Q: The target is a bacterial polymerase beta nucleotidyltransferase domain-containing protein: MGAVDTAIENRARAAVKVLSRFGAVRAAYLFGSHVEGAPDEWSDIDVAVFMEGIEEWDIHQHVAAMALVMAKVGSDVETHLFPVSSLDNPPRASFAQYILRHGIRIFEQQ

The starting nanobody, numbered sequentially, is: QVQLQESGGGLVQPGGSLRLSCAASGTIISLFDFGWYRQAPGKERELVASISPRGKTLYAESVEGRFTISRDNVKNTLYLQMNSLKPEDTAMYYCRDEYYGSWGQGTQVTVSS

Structure prediction before any mutation:
């Protein structure tokens, strides 16, 4: 595991700040090529965001949140939204568990 | 209600190919992370492949280069193309909506001579 570029972490935290306008963020993790691989100039910044209440969102709320992140932070940041149950009780060998094991936590609600 | 229906499993010889399908309703394949998982007898379920809304893919090491996850956004259907199948690929295969946490009922893949 190499050091993640501070600029990349700051971009990911900016996405979290935007998403906080839509609901409580419990935790966020950076994963993907910037964490595990050799990123290039076209690599997306992958941010997993565990939010309260998002299983109650309709499609318009989801699209609005994603659009705002893209507008405020950039189209090269891909946010992956998960319900808090995936943070607290991730299914074994799930995508969420993979992220929790291999990602870098960049935000946690106190 | 999210419903996921897998199909395309069957009996195939080593070295053969199969294409699994997962028809989705109550969710939108292009908006959320989706994954294919498998469970062999006596083993825990494991992630085989995932695809993000932007089409970024991730594969388990054991299948990389042989399996390809894809989707058809018009049909709202997820696919897993499995090539160069080996006996150790024998398992029940499930698709999963990573946002809602829903599972399909599974489709059996058996690789045997």
């Amino acid at each position: 595991m190499g050091a993640v570029d501070t600029a990349i972490e700051n971009r990911a935290r900016a996405a979290v700040k935007v998403l906080s306008r839509f609901g409580a963020v419990r935790a966020a993790y950076l994963f993907g090529s910037h964490v595990e691989g050799a990123p290039d100039e076209w690599s997306d910044i992958d941010v997993a965001v565990f939010m309260e209440g998002i299983e109650e969102w309709d499609i318009h709320q989801h699209v609005a949140a994603m659009a705002l992140v893209m507008a405020k932070v950039g189209s090269d940041v891909e946010t992956h939204l998960f319900p808090v149950s995936s943070l607290d009780n991730p299914p074994r060998a799930s995508f969420a568990q993979y992220i929790l094991r291999h990602g870098i936590r960049i935000f946690e609600q106190q | 209600q999210v419903q996921l229906q897998e199909s395309g499993g069957g009996l195939v010889q080593p070295g053969g190919s199969l294409r699994l399908s997962c028809a989705a309703s109550g969710t939108i394949i292009s908006l959320f992370d989706f994954g294919w998982y498998r469970q062999a007898p006596g083993k825990e379920r494991e992630l085989v492949a995932s695809i993000s809304p932007r089409g970024k893919t991730l594969y388990a090491e054991s299948v990389e280069g042989r399996f390809t996850i894809s989707r058809d956004n018009v049909k709202n259907t997820l696919y897993l193309q499995m090539n160069s199948l080996k006996p150790e690929d024998t398992a029940m295969y499930y698709c999963r909506d990573e946002y809602y946490g829903s599972w399909g009922q599974g489709t059996q893949v058996t690789v045997s001579s």

A: The structures are computed, and each swap's effect is inferred from those predictions rather than measured.

Q: Suppose someone swaps the binder's lysine 56 to histidine and leucine 58 to tryptophan. Is that an upgrade for binding?

A: No, the prediction is more of a wash. In CDR2, His56 trades a salt bridge to target Asp46 for a hydrogen bond to Asp44, while Trp58 adds a hydrogen bond to target Tyr98. These may cancel out, and the starting design remains the parent sequence.

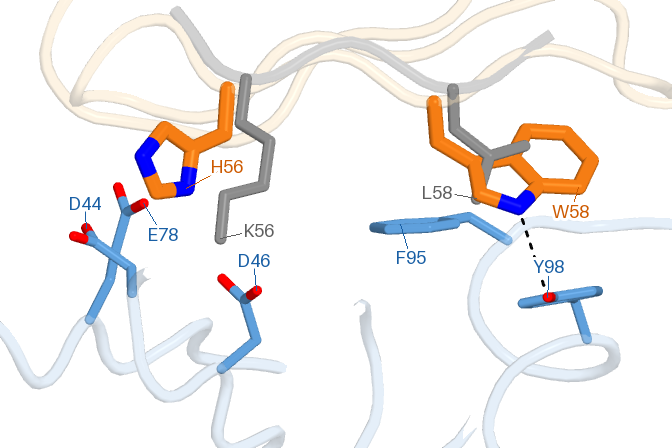
Lysine 56 to histidine and leucine 58 to tryptophan (old gray, new orange), with target Asp44, Asp46 and Tyr98 in blue. Throughout, dashed lines are the polar contacts of just the one model drawn; a bond that most other predictions lack is treated as absent in the text.

Q: What's the likely effect of phenylalanine 32 to proline and serine 52 to glycine?

A: Likely a loss in binding. Phe32 rests against target His62, and Ser52 hydrogen-bonds to target Glu78. The variant cannot be placed reliably, but glycine lacks the hydroxyl and proline may distort CDR1.

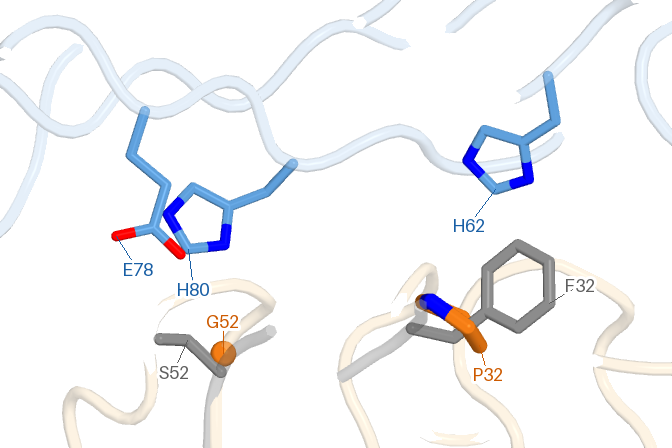
Phenylalanine 32 to proline and serine 52 to glycine, with target His62 and Glu78.

Q: How is the thermodynamic favorability of binding affected by lysine 56 to phenylalanine and leucine 58 to tyrosine?

A: It is predicted to drop sharply, and the bound arrangement becomes uncertain. Phenylalanine cannot replace lysine's salt bridge to target Asp46, which may matter more than enlarging the side chain against target Tyr98.

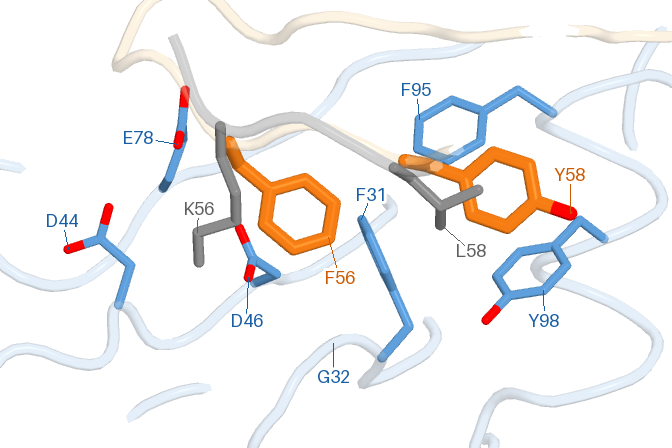
Lysine 56 to phenylalanine and leucine 58 to tyrosine, with target Asp46 and Tyr98.

Q: What's the binding verdict on phenylalanine 32 to tyrosine and arginine 96 to glutamate?

A: Unfavorable: weaker predicted binding. One swap adds a hydroxyl beside target His62, and the other reverses a charge that only grazes target Pro91. Without a dependable structure, the cause is unclear.

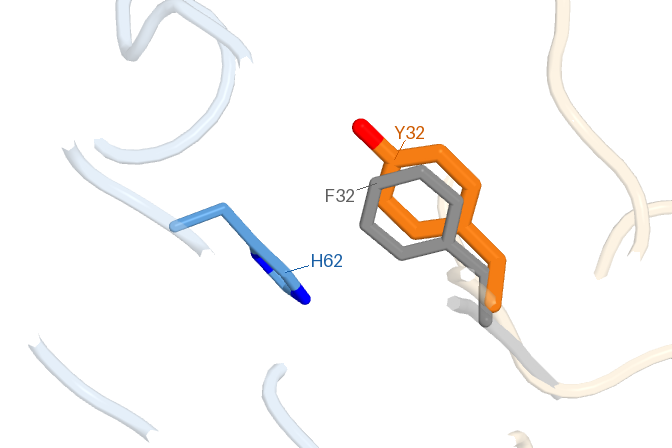
Phenylalanine 32 to tyrosine, with target His62.

Q: Which direction does binding move with aspartate 33 to glutamate and tyrosine 99 to arginine?

A: Steeply downward, as modelled, with no clear docking position. Asp33 hydrogen-bonds to target His80, so extra length may spoil the fit. Tyr99 lies against target Ile54, His62 and Leu81, a largely nonpolar patch that may disfavor charge.

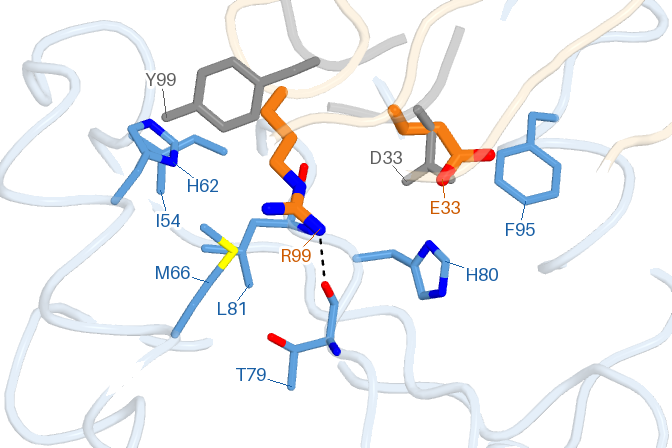
Aspartate 33 to glutamate and tyrosine 99 to arginine, with target Ile54, His80 and Leu81.

Q: Do tyrosine 99 to phenylalanine and tyrosine 100 to arginine tend to improve or spoil binding?

A: They are predicted to improve it. In CDR3, Phe99 loses the hydrogen bond to target Ile54's backbone but adds packing against Trp57. Where Tyr100 only brushes target Glu55 and Trp57, the long, flexible Arg100 hydrogen-bonds to their backbones. Either could help, and both join the parent sequence.

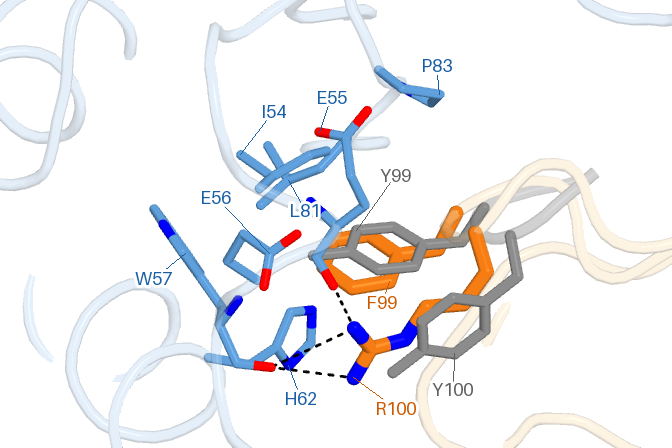
Tyrosine 99 to phenylalanine and tyrosine 100 to arginine, with target Ile54, Glu55 and Trp57.

Q: Suppose someone swaps serine 52 to histidine and arginine 54 to serine. Is that an upgrade?

A: No, a predicted downgrade. Both new residues touch target Glu78, and His52 hydrogen-bonds to target Thr79's backbone. That apparently cannot repay losing Arg54's salt bridge to target Asp44 and its hydrogen bonds to the target backbone at Ser75 and Val77.

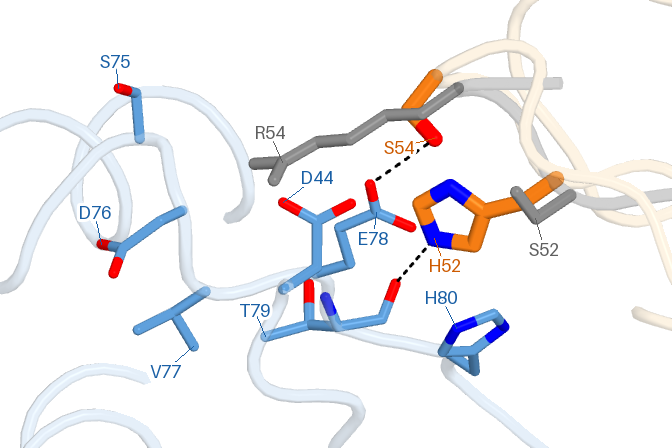
Serine 52 to histidine and arginine 54 to serine, with target Asp44, Glu78 and Thr79.

Q: What's the likely effect of lysine 56 to glutamine and glutamate 98 to aspartate?

A: Likely a large loss in binding, with no trustworthy complex. In the parent sequence, Lys56 pairs with target Asp44, Asp46 and Glu78, an acidic cluster that neutral glutamine probably suits poorly. Shortening Glu98 may also cost its contact with target Phe95.

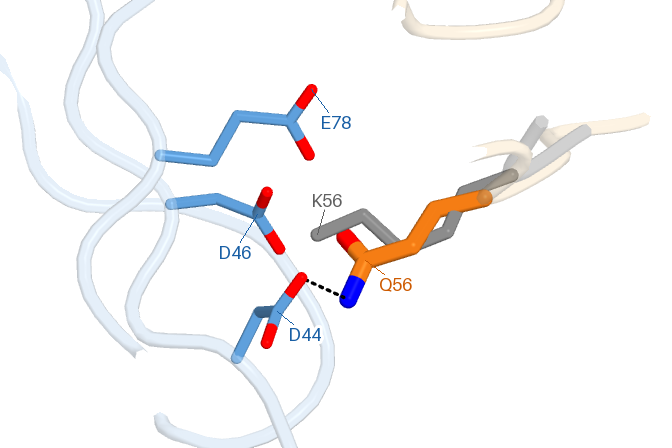
Lysine 56 to glutamine, with target Asp44, Asp46 and Glu78.

Q: How is binding favorability affected by aspartate 33 to serine, serine 52 to threonine and arginine 54 to serine?

A: It falls a long way in the prediction. The new contacts are uncertain, but the original residues bond to target His80, Glu78 and Asp44, so much of the polar network is probably disturbed at once.

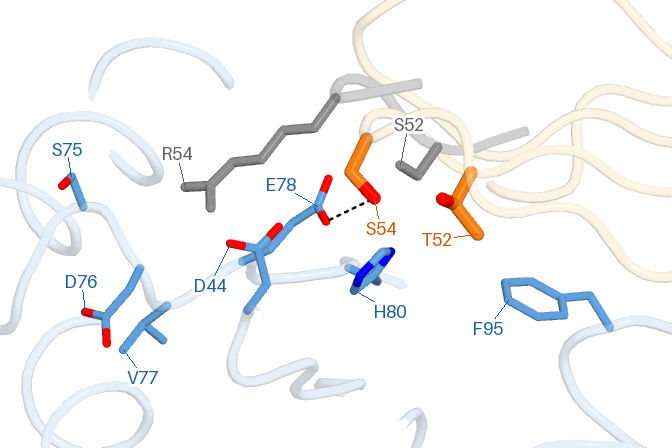
Serine 52 to threonine and arginine 54 to serine, with target Asp44, Glu78 and His80.

Q: What's the verdict on glutamate 98 to phenylalanine and arginine 100 to isoleucine?

A: Unfavorable: much weaker expected binding, without a settled placement. Isoleucine's side chain cannot make Arg100's hydrogen bonds to the target backbone, and a ring replacing Glu98 may crowd target Phe95.

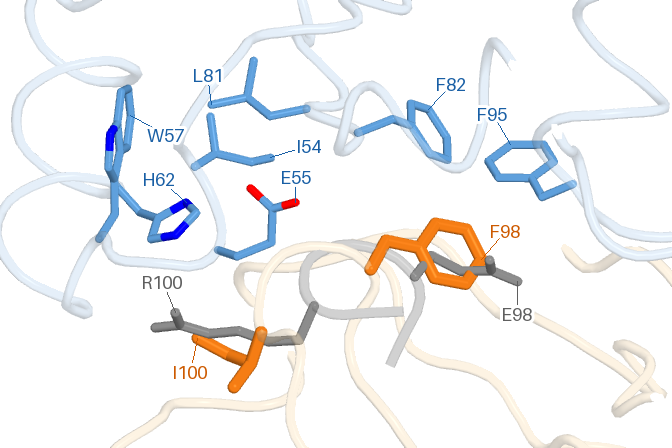
Glutamate 98 to phenylalanine and arginine 100 to isoleucine, with target Glu55, Trp57 and Phe95.

Q: Which direction does binding move with isoleucine 28 to methionine and glutamate 98 to leucine?

A: Far downward, as computed, and the geometry is unresolved. Ile28 touches target Ile59, and Glu98 touches target Phe95. Each trial replacing Glu98 fares badly, suggesting it matters, though none changes it alone.

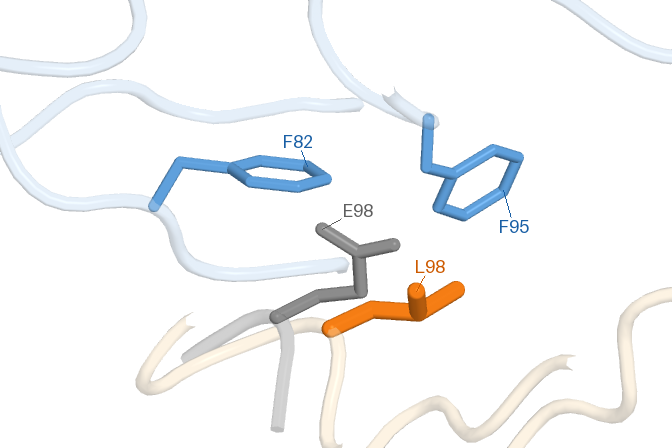
Glutamate 98 to leucine, with target Phe82 and Phe95.

Q: Do isoleucine 28 to glutamate and leucine 58 to isoleucine improve or spoil binding?

A: They are expected to spoil it. Position 28 still meets target Ile59, and 58 still meets target Phe95 and Tyr98, so the contacts offer little explanation. Placing a charge against nonpolar Ile59 may be costly.

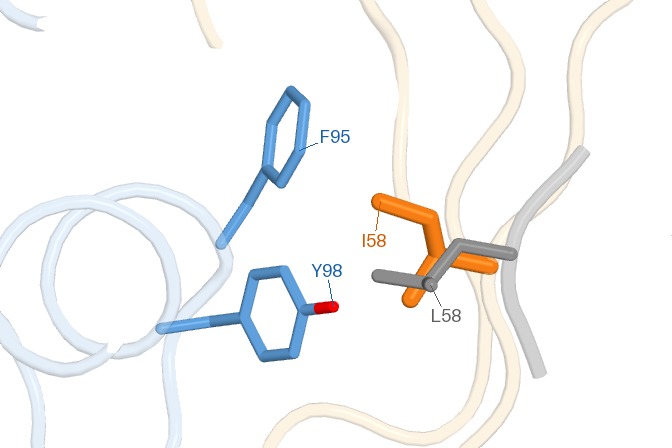
Leucine 58 to isoleucine, with target Phe95 and Tyr98.

Q: Suppose someone swaps leucine 58 to tyrosine and arginine 100 to tyrosine. Is that an upgrade?

A: No, a predicted wash, so neither is kept. Tyr58 touches target Phe95 but not Tyr98, and position 100 loses its hydrogen bonds to the target backbone. New packing between Phe99 and target Glu55 may partly compensate.

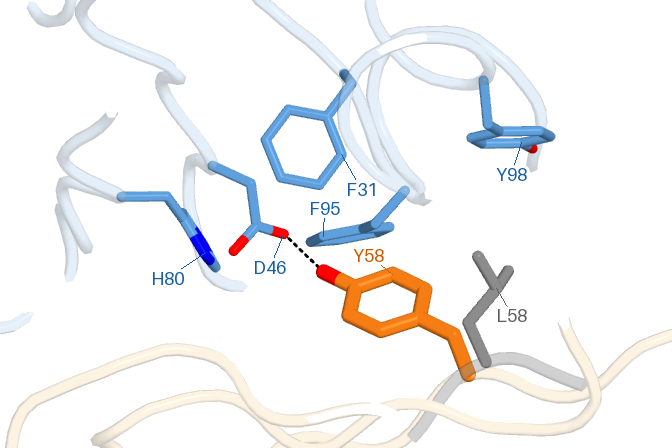
Leucine 58 to tyrosine, with target His80, Phe95 and Tyr98.

Q: What's the likely effect of phenylalanine 32 to serine and leucine 58 to tyrosine?

A: Likely a large gain in binding. Ser32 gives up the ring's packing on target Ile59 and His62, but binder Leu31 now lies against target His62 and Val63, its backbone hydrogen-bonding to that histidine. Removing bulk may let CDR1 settle closer. Tyr58, still against target Phe95, may also contribute, and both enter the parent sequence.

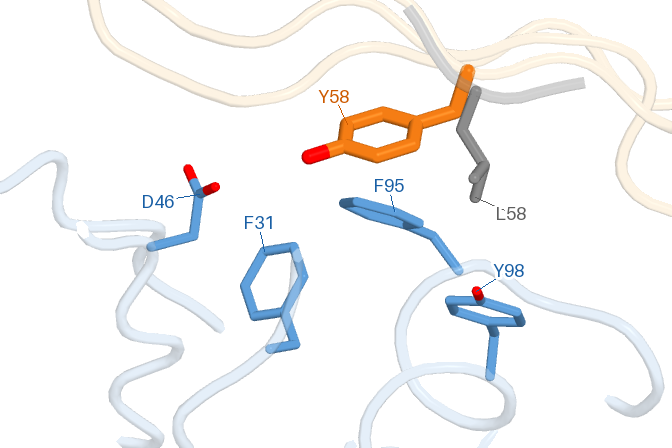
Leucine 58 to tyrosine, with target Phe95 and Tyr98.

Q: How is binding favorability affected by serine 30 to threonine and leucine 31 to isoleucine?

A: It is essentially unaffected in the prediction. Position 30 makes no lasting contact either way, and the similarly nonpolar Ile31 retains leucine's contacts with target His62 and Val63. The parent sequence stays.

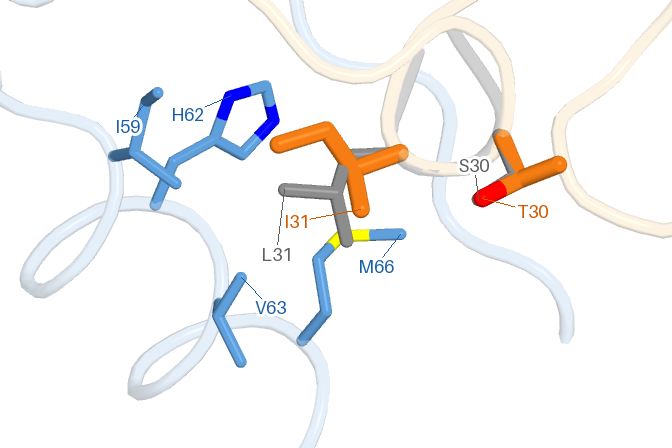
Serine 30 to threonine and leucine 31 to isoleucine, with target His62 and Val63.

Q: What's the verdict on isoleucine 28 to leucine, phenylalanine 34 to methionine and phenylalanine 99 to alanine?

A: Favorable: stronger predicted binding, and all three are kept. Leu28 still touches target Ile59, position 34 stays off the interface, and Ala99 retains only target Leu81. Elsewhere, Pro53 meets target Met66 and Arg96 hydrogen-bonds to target Ser86, while Lys56 loses its bridge to target Asp44. The loops may be resettling, but no single swap can take credit.

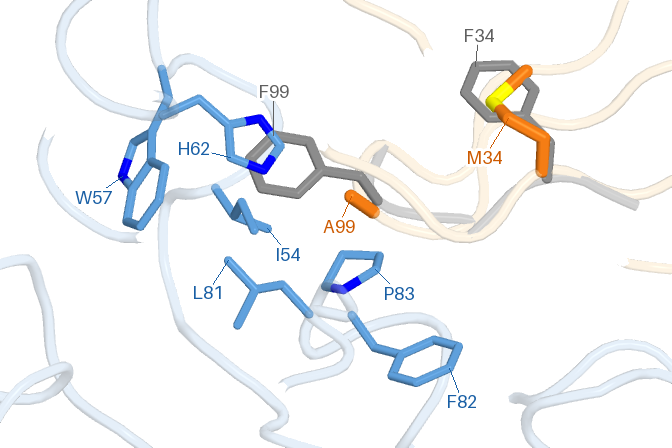
Phenylalanine 99 to alanine and phenylalanine 34 to methionine, with target Ile54, Trp57 and Leu81.

Q: Which design is best overall?

A: This one, predicted to bind far better than the start: QVQLQESGGGLVQPGGSLRLSCAASGTLISLSDMGWYRQAPGKERELVASISPRGKTYYAESVEGRFTISRDNVKNTLYLQMNSLKPEDTAMYYCRDEARGSWGQGTQVTVSS

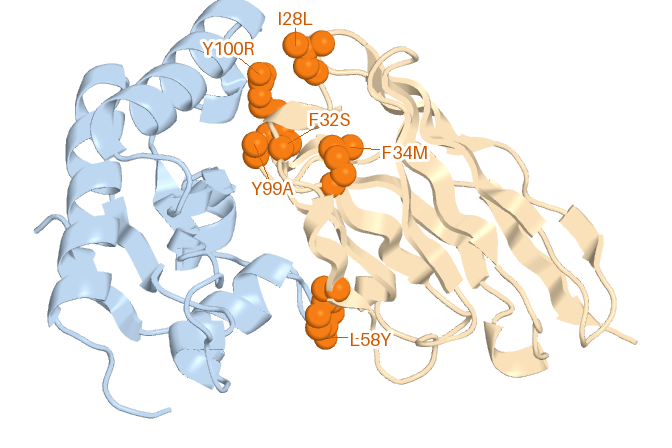
The final complex, target pale blue and binder pale orange, with changed side chains as orange spheres.

Q: What does this target want from a binder?

A: The predictions favor positive Arg54 and Lys56 facing target Asp44 and Asp46, with short polar Ser52 and Asp33 bonding to target Glu78 and His80. They favor aliphatic side chains at 28 and 31 along the target helix bearing Ile59 and Val63, plus glutamate at 98. Arginine suits 100, though it appears replaceable. The binder's unvaried framework residues Tyr37, Glu44 and Leu47 hold target Arg92 through Phe95.

Small side chains work at 32 and 99, at least with their accompanying swaps. The predictions disfavor combinations that strip CDR2's positive charges without compensation, replace Glu98, put proline at 32, or bring charge to 28 or 99.